# Mutating a minibinder against a Rhodococcus nitroreductase

The starting design was a 74-residue helical minibinder, set against a nitroreductase from Rhodococcus wratislaviensis mainly through its N-terminal loop and second helix. All structures and binding outcomes described here were computed, not measured.

Target sequence: MVSKYSASPLESVRDHVARYESSDGADGYERRGFQCIILTHIGRRSGLLRKSPLMKVVLEGQYILVASFAGQEHNPLWVDNVLTNSFVQIQDQDEIISTSARLTNGCERESAWRAAVAAYPPYAEYQRRTSREFPLFTCQPRPGEHRGR

Starting binder: QSFPGDPEYQNLALEFILLMKQARKASKSGNHKKALQILASLEDYEDDPSIKKYKKKYRKLRAKIKAADKKQKQ

Backbone model:
């Protein structure tokens, strides 16, 4: 990825990303027993790199991206970005990997959802707040791109 | 302090207004590049329902500053 980074207009997101990145997750990785990652995605309109903290969910060695938006009626920004360009980076503490994100459906989505709720139980409550079915993506590492150091 | 998964998010509409004001101020002082950087942070949010009523103003402001930036570099 050669695109320029543009920080979120949302202060809480901007500050979280800055703390997480400058500390390899030592500041911002965990809160109350739950962990998060930083998703880097390409803005569908701007082409700029965007970064979004997400709860860490892993199923069978692959990261799951959960678009709960805390039960709000519309998807978070990154969903349309990822649907437009599936190439994303995931930072998990000091590990950065390049992946291709794919929308799950059917039984695969059901399994991803169970993993999401197991990792972060509040997702079940958020789902009850809305009729929107949260998009869930599975992330497949790109060949030769998965270097943890 | 916010954490992913928390139900609270800052008011995007307020941030949108404040950043457009900052971009306009930077452009009036001749720093069109900084103004465009500020507006770029908002570009992918144009379709967010919470800022729908500001979309037209944002587009007009961005076009105006882009033209001013291009003119300054000539």
């Amino acid at each position: 990825m050669v695109s320029k980074y543009s920080a979120s207009p949302l202060e809480s997101v901007r500050d979280h990303v800055a703390r997480y990145e400058s500390s390899d997750g030592a500041d911002g990785y965990e809160r109350r027993g739950f962990q998060c990652i930083i998703l880097t995605h390409i803005g569908r309109r701007s082409g700029l790199l965007r970064k979004s903290p997400l709860m860490k969910v892993v199923l069978e060695g692959q990261y799951i991206l959960v678009a709960s938006f805390a039960g709000q009626e519309h998807n978070p920004l990154w969903v349309d970005n990822v649907l437009t360009n599936s190439f994303v980076q995931i930072q998990d503490q000091d590990e950065i990997i390049s992946t291709s994100a794919r929308l799950t459906n059917g039984c695969e989505r059901e399994s991803a959802w169970r993993a999401a709720v197991a990792a972060y139980p509040p997702y079940a409550e958020y789902q009850r707040r809305t009729s929107r079915e949260f998009p869930l993506f599975t992330c497949q590492p790109r060949p030769g791109e998965h270097r943890g150091r | 302090q916010s954490f992913p998964g928390d139900p609270e998010y800052q008011n995007l509409a307020l941030e949108f207004i404040l950043l457009m004001k900052q971009a306009r101020k930077a452009s009036k002082s001749g720093n069109h590049k900084k103004a465009l950087q500020i507006l770029a942070s908002l570009e992918d949010y144009e379709d967010d329902p919470s800022i729908k009523k500001y979309k037209k103003k944002y587009r007009k402001l961005r076009a105006k500053i882009k033209a001013a930036d291009k003119k300054q570099k000539q």

In the binder's N-terminal loop, Phe3 and Pro4 shared a largely nonpolar target patch around His16, Cys36 and Met55. In and just beyond helix 2, the acidic Glu43, Asp44, Glu46 and Asp47 faced a basic target surface bearing Arg44, Arg45 and Arg50. Binder Leu19, Leu42 and Tyr45 gathered around target Pro9.

Each variant was made from the parent sequence, meaning the best design up to that point. Mutations always refer to the binder.

## 1. Pro4→Asn/Glu15→Asp/Glu43→Arg

Once Pro4→Asn/Glu15→Asp/Glu43→Arg was introduced, the binder was predicted to bind far more loosely. No reliable pose emerged. Pro4 had nestled against target Pro53, Leu54 and Met55, and Glu43 against target Arg45, while Glu15 only grazed the surface. A polar amide in a greasy patch and an arginine facing another are both plausible causes.

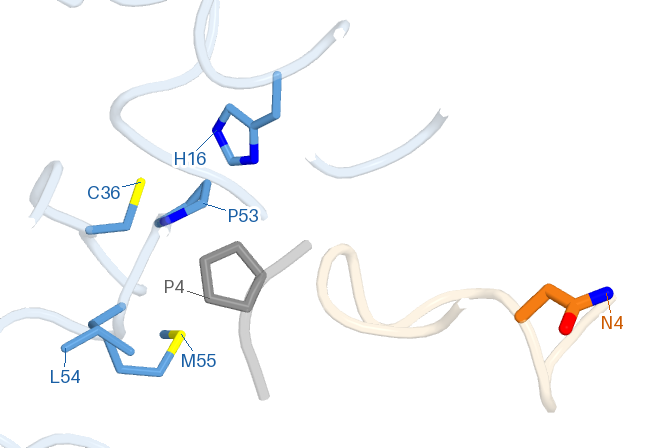
Pro4→Asn laid onto the parent's pose, with the old side chain gray, the new one orange, and target His16, Cys36, Pro53, Leu54 and Met55 blue. Here and below, any dashes link polar atoms that lie close in one sampled model; a bond that most other predictions lack is treated as absent in the text.

## 2. Ser2→Thr/Pro49→Asn

Ser2→Thr/Pro49→Asn versus the parent sequence: the predicted advantage went to the parent. Ser2 had been peripheral, whereas Pro49 had rested on target His74. Losing that ring may have removed a contact and loosened the loop, though the variant's position was too uncertain to check.

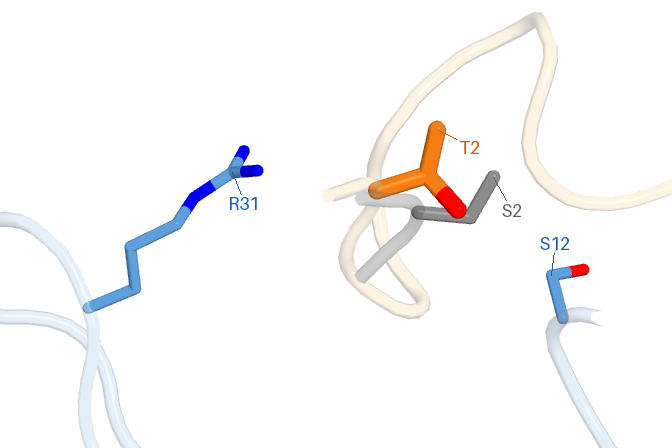
Ser2→Thr beside target Ser12 and Arg31.

## 3. Ser2→Thr/Asp6→Met/Pro7→Met

Consider Ser2→Thr/Asp6→Met/Pro7→Met. It left predicted binding about the same and was not kept. In a shifted pose, Thr2 hydrogen-bonded to target Tyr120, and Met7 lost the proline's contact with target Ala70. Met6 took over target Pro53, Leu54 and Met55 from binder Pro4. One nonpolar side chain had displaced another, which may explain the lack of net gain.

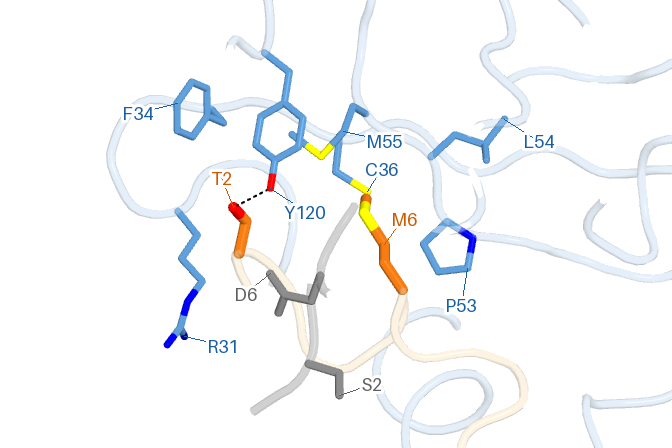
Asp6→Met and Ser2→Thr near target Arg31, Pro53, Met55 and Tyr120, with the old binder laid onto the new pose.

## 4. Leu19→Ile/Tyr45→Phe

With Leu19→Ile/Tyr45→Phe in place, modelled binding was looser. Both residues still met target Pro9, and Phe45 still reached target Leu77, so the contacts do not explain the drop. Isoleucine's lower helix propensity or the missing tyrosine hydroxyl might have contributed.

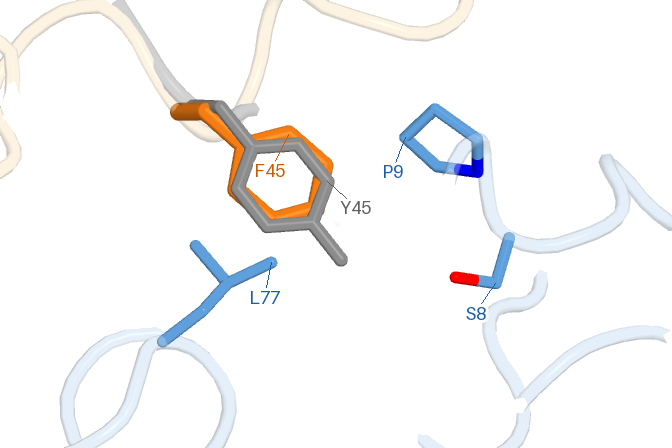
Tyr45→Phe beside target Ser8, Pro9 and Leu77.

## 5. Gly5→Ala/Asp47→Ser

Between Gly5→Ala/Asp47→Ser and the parent sequence, the prediction favored the parent. The pose moved: the backbone at position 5 left target Tyr126 for Arg31 and Tyr120, and binder Pro4 slipped off target Pro53 and Leu54. Ser47 hydrogen-bonded to target Arg45 but could not reproduce the aspartate's salt bridges to Arg44 and Arg45. Either the displaced loop or the lost charge could have been responsible.

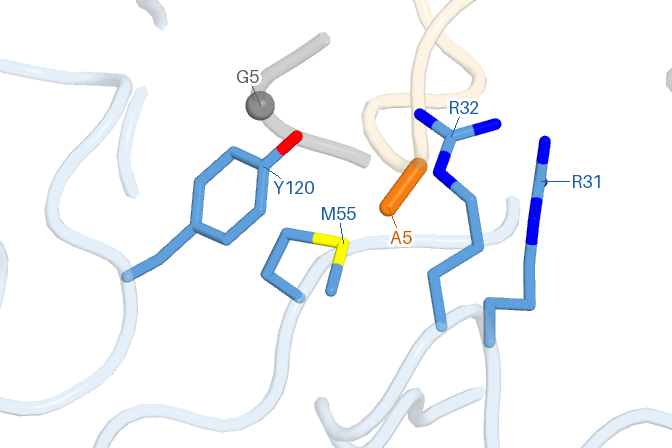
Gly5→Ala near target Arg31, Arg32, Met55 and Tyr120, with the old binder laid onto the new pose.

## 6. Glu43→Lys/Tyr45→His/Glu46→Asn

Take Glu43→Lys/Tyr45→His/Glu46→Asn. It hurt predicted binding badly, leaving no well-defined complex. Glu46 had formed a salt bridge with target Arg45, with Glu43 alongside, so neutralizing one and reversing the other probably eroded that attraction. Histidine also offered less nonpolar surface for target Pro9 and Leu77.

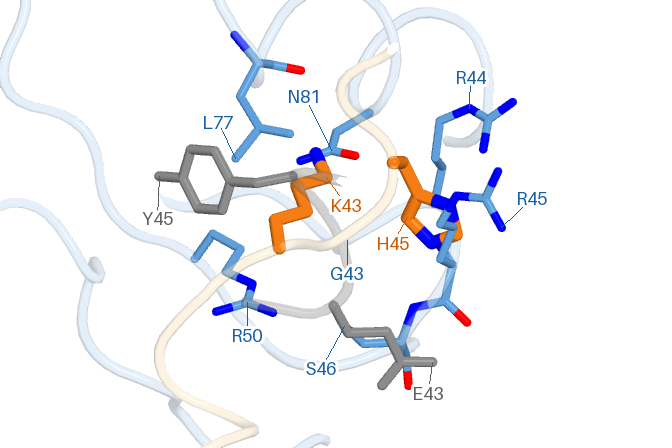
Glu43→Lys and Tyr45→His laid onto the parent's pose, near target Arg45, Ser46, Arg50 and Leu77.

## 7. Tyr9→Gly/Glu46→Asp

Once it carried Tyr9→Gly/Glu46→Asp, the binder was expected to hold the target less tightly. Tyr9 had made no persistent contact, and Gly9 merely brushed target Phe69. The shorter Asp46 kept the salt bridge to target Arg45 but no longer lay against its side chain. The pose also shifted, drawing binder Pro4 off target Met55, perhaps because glycine slackened the loop.

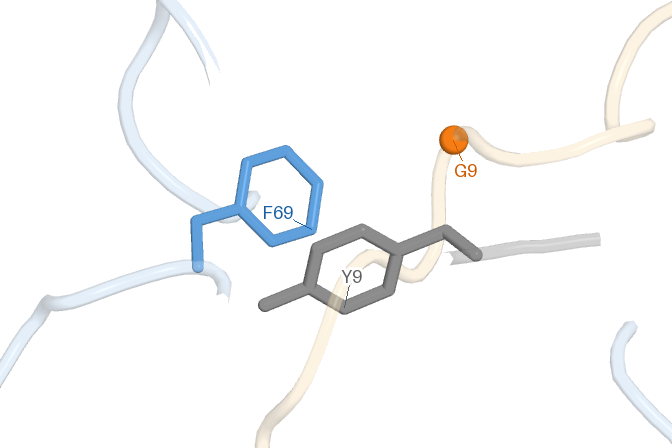
Tyr9→Gly near target Phe69, with the old binder laid onto the new pose.

## 8. Pro7→Leu/Tyr45→Phe/Glu46→Asp

Pro7→Leu/Tyr45→Phe/Glu46→Asp versus the parent sequence: a large computed advantage to the parent. The variant could not be placed reliably. The original residues had met target Ala70, Leu77 and Arg45, respectively. Phe45 and Asp46 had each appeared in a losing variant, so their costs may have added to that of freeing the proline's backbone.

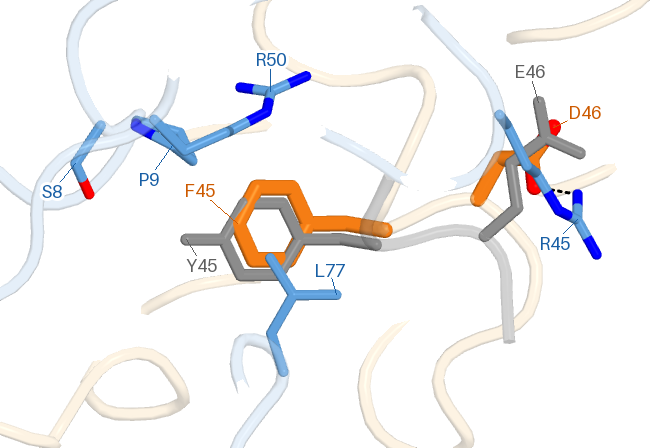
Tyr45→Phe and Glu46→Asp with target Pro9, Arg45, Arg50 and Leu77.

## 9. Ser2→Gly/Gln10→Gly/Leu12→Pro

Let's look at Ser2→Gly/Gln10→Gly/Leu12→Pro. It helped predicted binding greatly and became the parent sequence. All three original residues had only skimmed the target. Now the Gly2 backbone hydrogen-bonded to target Arg31 and Pro12 sat against target Phe69, while Gly10 stayed marginal. Binder Phe3 gained contacts with target Arg32, Phe34 and Tyr120.

Glycine permits unusual backbone angles, and proline is well tolerated at the start of a helix. Together they may have let the loop seat Phe3 among aromatic neighbors, although no single mutation can be credited.

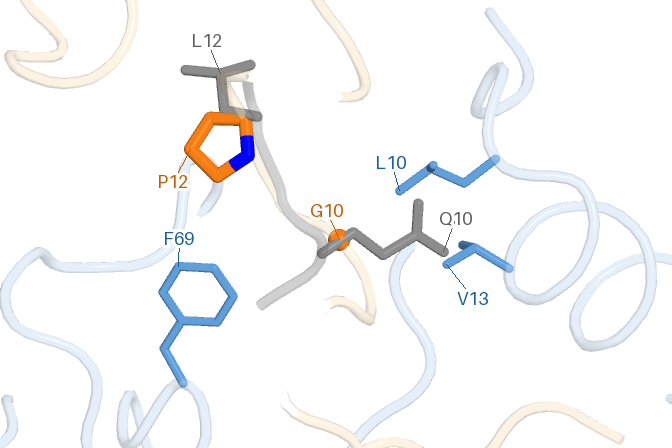
Gln10→Gly and Leu12→Pro near target Leu10, Val13 and Phe69, with the old binder laid onto the new pose.

## 10. Leu18→Met/Asp44→Ser

With Leu18→Met/Asp44→Ser introduced, predicted binding was far looser than the new parent's, and the pose was unresolved. Asp44 had hydrogen-bonded to the target backbone from Arg44 to Ser46 and paired with target Arg50. Serine, short and neutral, probably could not fill that carboxylate site. Leu18's fit against target Pro9 and Leu10 may also have suffered.

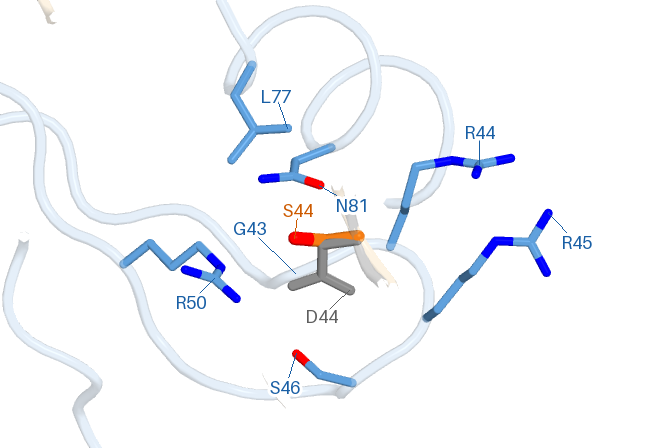
Asp44→Ser laid onto the parent's pose, near target Arg44, Arg45, Ser46 and Arg50.

## 11. Pro4→Tyr/Pro7→Gln

Between Pro4→Tyr/Pro7→Gln and the parent sequence, the prediction strongly favored the parent. Tyr4 touched target His16, Arg31 and Pro53 but gave up Cys36, Leu54 and Met55, suggesting that a compact ring fitted the patch better. Gln7 lost the backbone hydrogen bond to target Gln72. Nearby, binder Gly2 let go of target Arg31, and Phe3 of target Phe34.

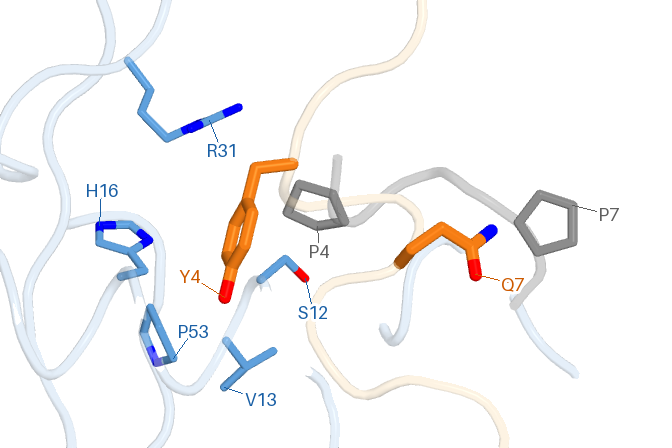
Pro4→Tyr and Pro7→Gln near target His16, Arg31 and Pro53, with the old binder laid onto the new pose.

## 12. Asn11→Leu/Asp44→Asn/Asp47→Ala

Consider Asn11→Leu/Asp44→Asn/Asp47→Ala. It weakened computed binding sharply and gave no trustworthy pose. Asn11 had leaned on target Phe69, and the aspartates had paired with target Arg44, Arg45 and Arg50. Asparagine preserves aspartate's shape without its charge, and alanine keeps neither, so lost electrostatic attraction was a likely contributor.

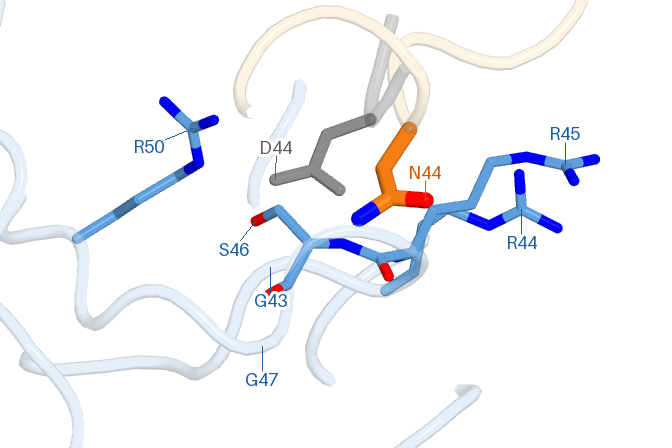
Asp44→Asn laid onto the parent's pose, near target Gly43 through Gly47 and Arg50.

## 13. Gly2→Trp/Phe3→Trp/Pro7→Gly

Once Gly2→Trp/Phe3→Trp/Pro7→Gly was in place, the binder was predicted to bind far more weakly. Trp2 lost the backbone bond to target Arg31 and covered target Ser12, Val13, His16 and Pro53, where binder Tyr9 had sat in the parent. Trp3 left target Phe34 and Tyr120 for a surface including Gly28 through Glu30, and Gly7 no longer bonded to target Gln72. The bulky indoles seemed to find contacts at the expense of a better loop arrangement.

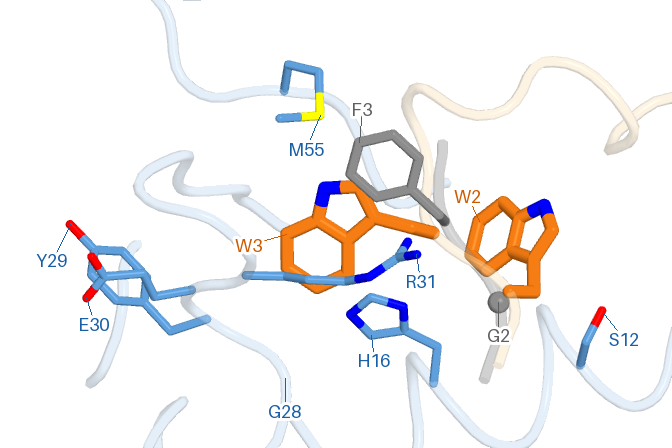
Phe3→Trp and Gly2→Trp with target Ser12, His16, Gly28 through Arg31, and Met55.

## 14. Pro7→Ser/Tyr9→Thr/Ser41→Tyr

Pro7→Ser/Tyr9→Thr/Ser41→Tyr versus the parent sequence: a wide predicted margin for the parent. No convincing binding mode appeared. Threonine was probably too short to reproduce Tyr9's hydrogen bond to target His16 or its contact with target Val13 and Pro53. The other mutations may have disturbed backbone bonds from Pro7 to target Gln72 and from Ser41 to target Arg50.

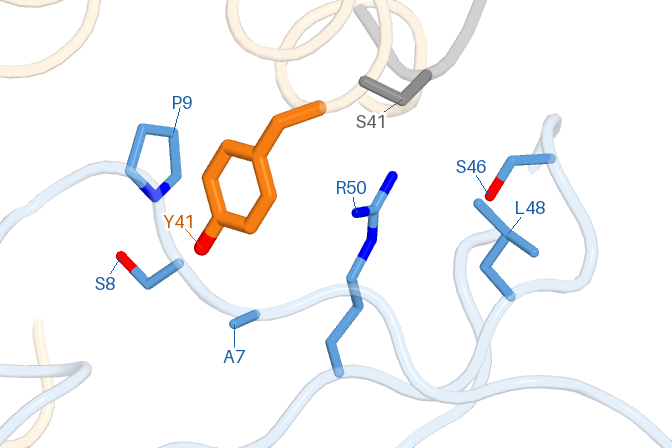
Ser41→Tyr beside target Pro9, Ser46, Leu48 and Arg50.

## 15. Ser41→Thr/Asp48→His

Take Ser41→Thr/Asp48→His. It improved predicted binding and was carried forward as the parent sequence. Thr41 exchanged a backbone hydrogen bond to target Arg50 for a hydrogen bond to target Ser6. Where Asp48 had scarcely reached the surface, His48 lay against target His74 and bonded to the backbone of target Asn75.

Binder Ser50 also met target His74, and Tyr45 gained a hydrogen bond to target Arg50, although Asp44 no longer rested against that arginine. Fuller engagement of the target's His74 loop plausibly helped, but the mutations were not tested separately.

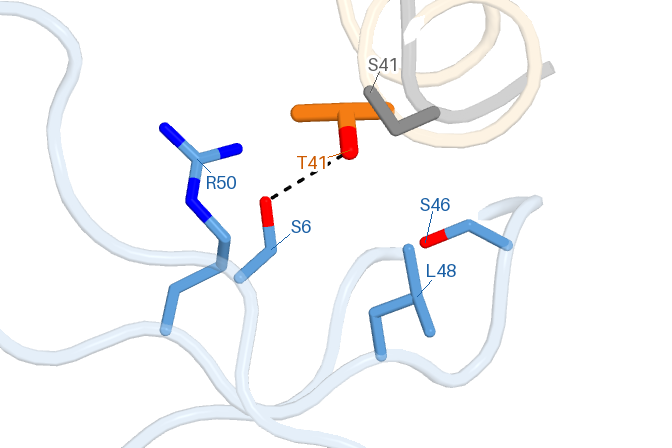
Ser41→Thr beside target Ser6, Ser46, Leu48 and Arg50.

## 16. Pro4→Glu/Glu15→Lys

With Pro4→Glu/Glu15→Lys introduced, modelled binding became far looser. Glu4 abandoned the proline's patch and only grazed target Arg32, while binder Gln1 lost its hold on target Arg31 and Arg32. In the shifted pose, Lys15 retained contact with target Pro9 and Leu10 and added Leu77. The likeliest cost was vacating a nonpolar site poorly suited to a carboxylate.

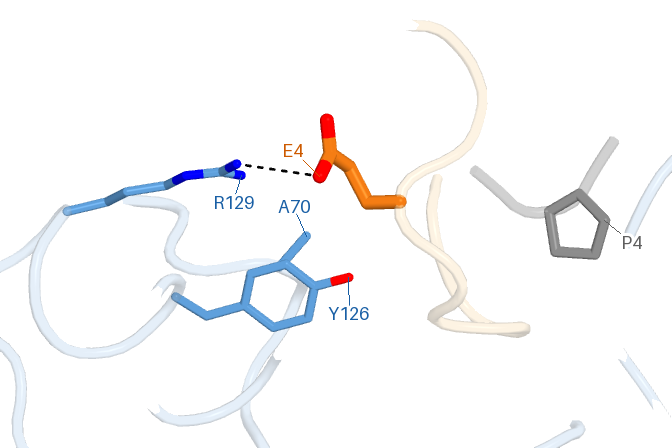
Pro4→Glu with target Ala70, Tyr126 and Arg129, with the old binder laid onto the new pose.

## 17. Pro7→Tyr/Tyr45→Phe/Ser50→Asp

Between Pro7→Tyr/Tyr45→Phe/Ser50→Asp and the parent sequence, the predicted advantage lay with the parent. Tyr7 touched target Gln72 without the former backbone bond. Phe45 stayed on target Leu77 but had no hydroxyl for target Arg50, and binder Gln1 and Gly2 released target Arg31. New interactions, including Asp50's hydrogen bond to target His74 and Glu15's salt bridge to target Arg50, apparently did not compensate.

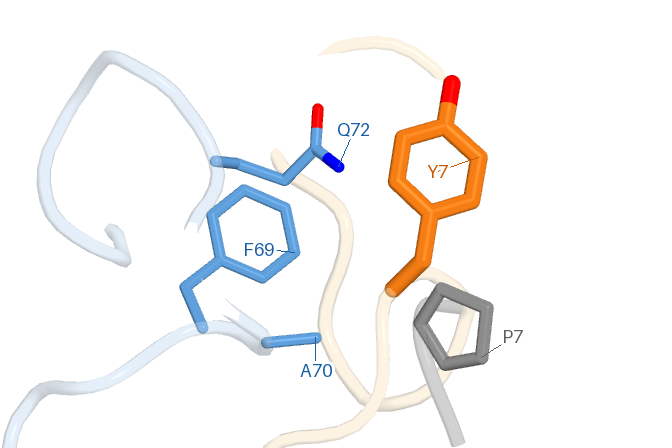
Pro7→Tyr beside target Phe69, Ala70 and Gln72.

## The resulting design and what the target wants

The best design was variant 15, carrying Ser2→Gly/Gln10→Gly/Leu12→Pro/Ser41→Thr/Asp48→His. It was predicted to bind far better than the starting design, with a confidently modelled interface.

Final binder: QGFPGDPEYGNPALEFILLMKQARKASKSGNHKKALQILATLEDYEDHPSIKKYKKKYRKLRAKIKAADKKQKQ

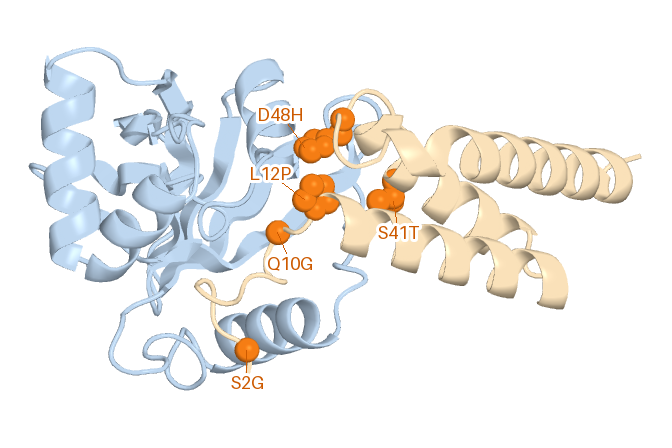
The final complex, with the target pale blue, the binder pale orange, and side chains that differ from the start as orange spheres.

Because mutations always came in groups, the preferences at single positions are inferences. In the binder's N-terminal loop, the predictions favored Phe3 against target Phe34 and Tyr120, a compact Pro4 on the target's Cys36 and Met55 patch, and Tyr9 reaching target His16. Glycines at 2 and 10, with Pro12 against target Phe69, appeared to support that arrangement, while helix 1 leucines covered target Pro9 and Leu10.

Around helix 2, they favored carboxylates at 44, 46 and 47 for the target's arginine-rich loop, and Tyr45 with both ring and hydroxyl. Beside these, the preferred design had a small hydroxyl-bearing residue at 41, with His48 and Pro49 against target His74.

The predictions argued against polar or bulky replacements for Pro4, paired tryptophans at 2 and 3, and neutralizing or reversing the binder's acidic stretch. New contacts generally did not pay when they pulled Phe3 or Pro4 from their sites.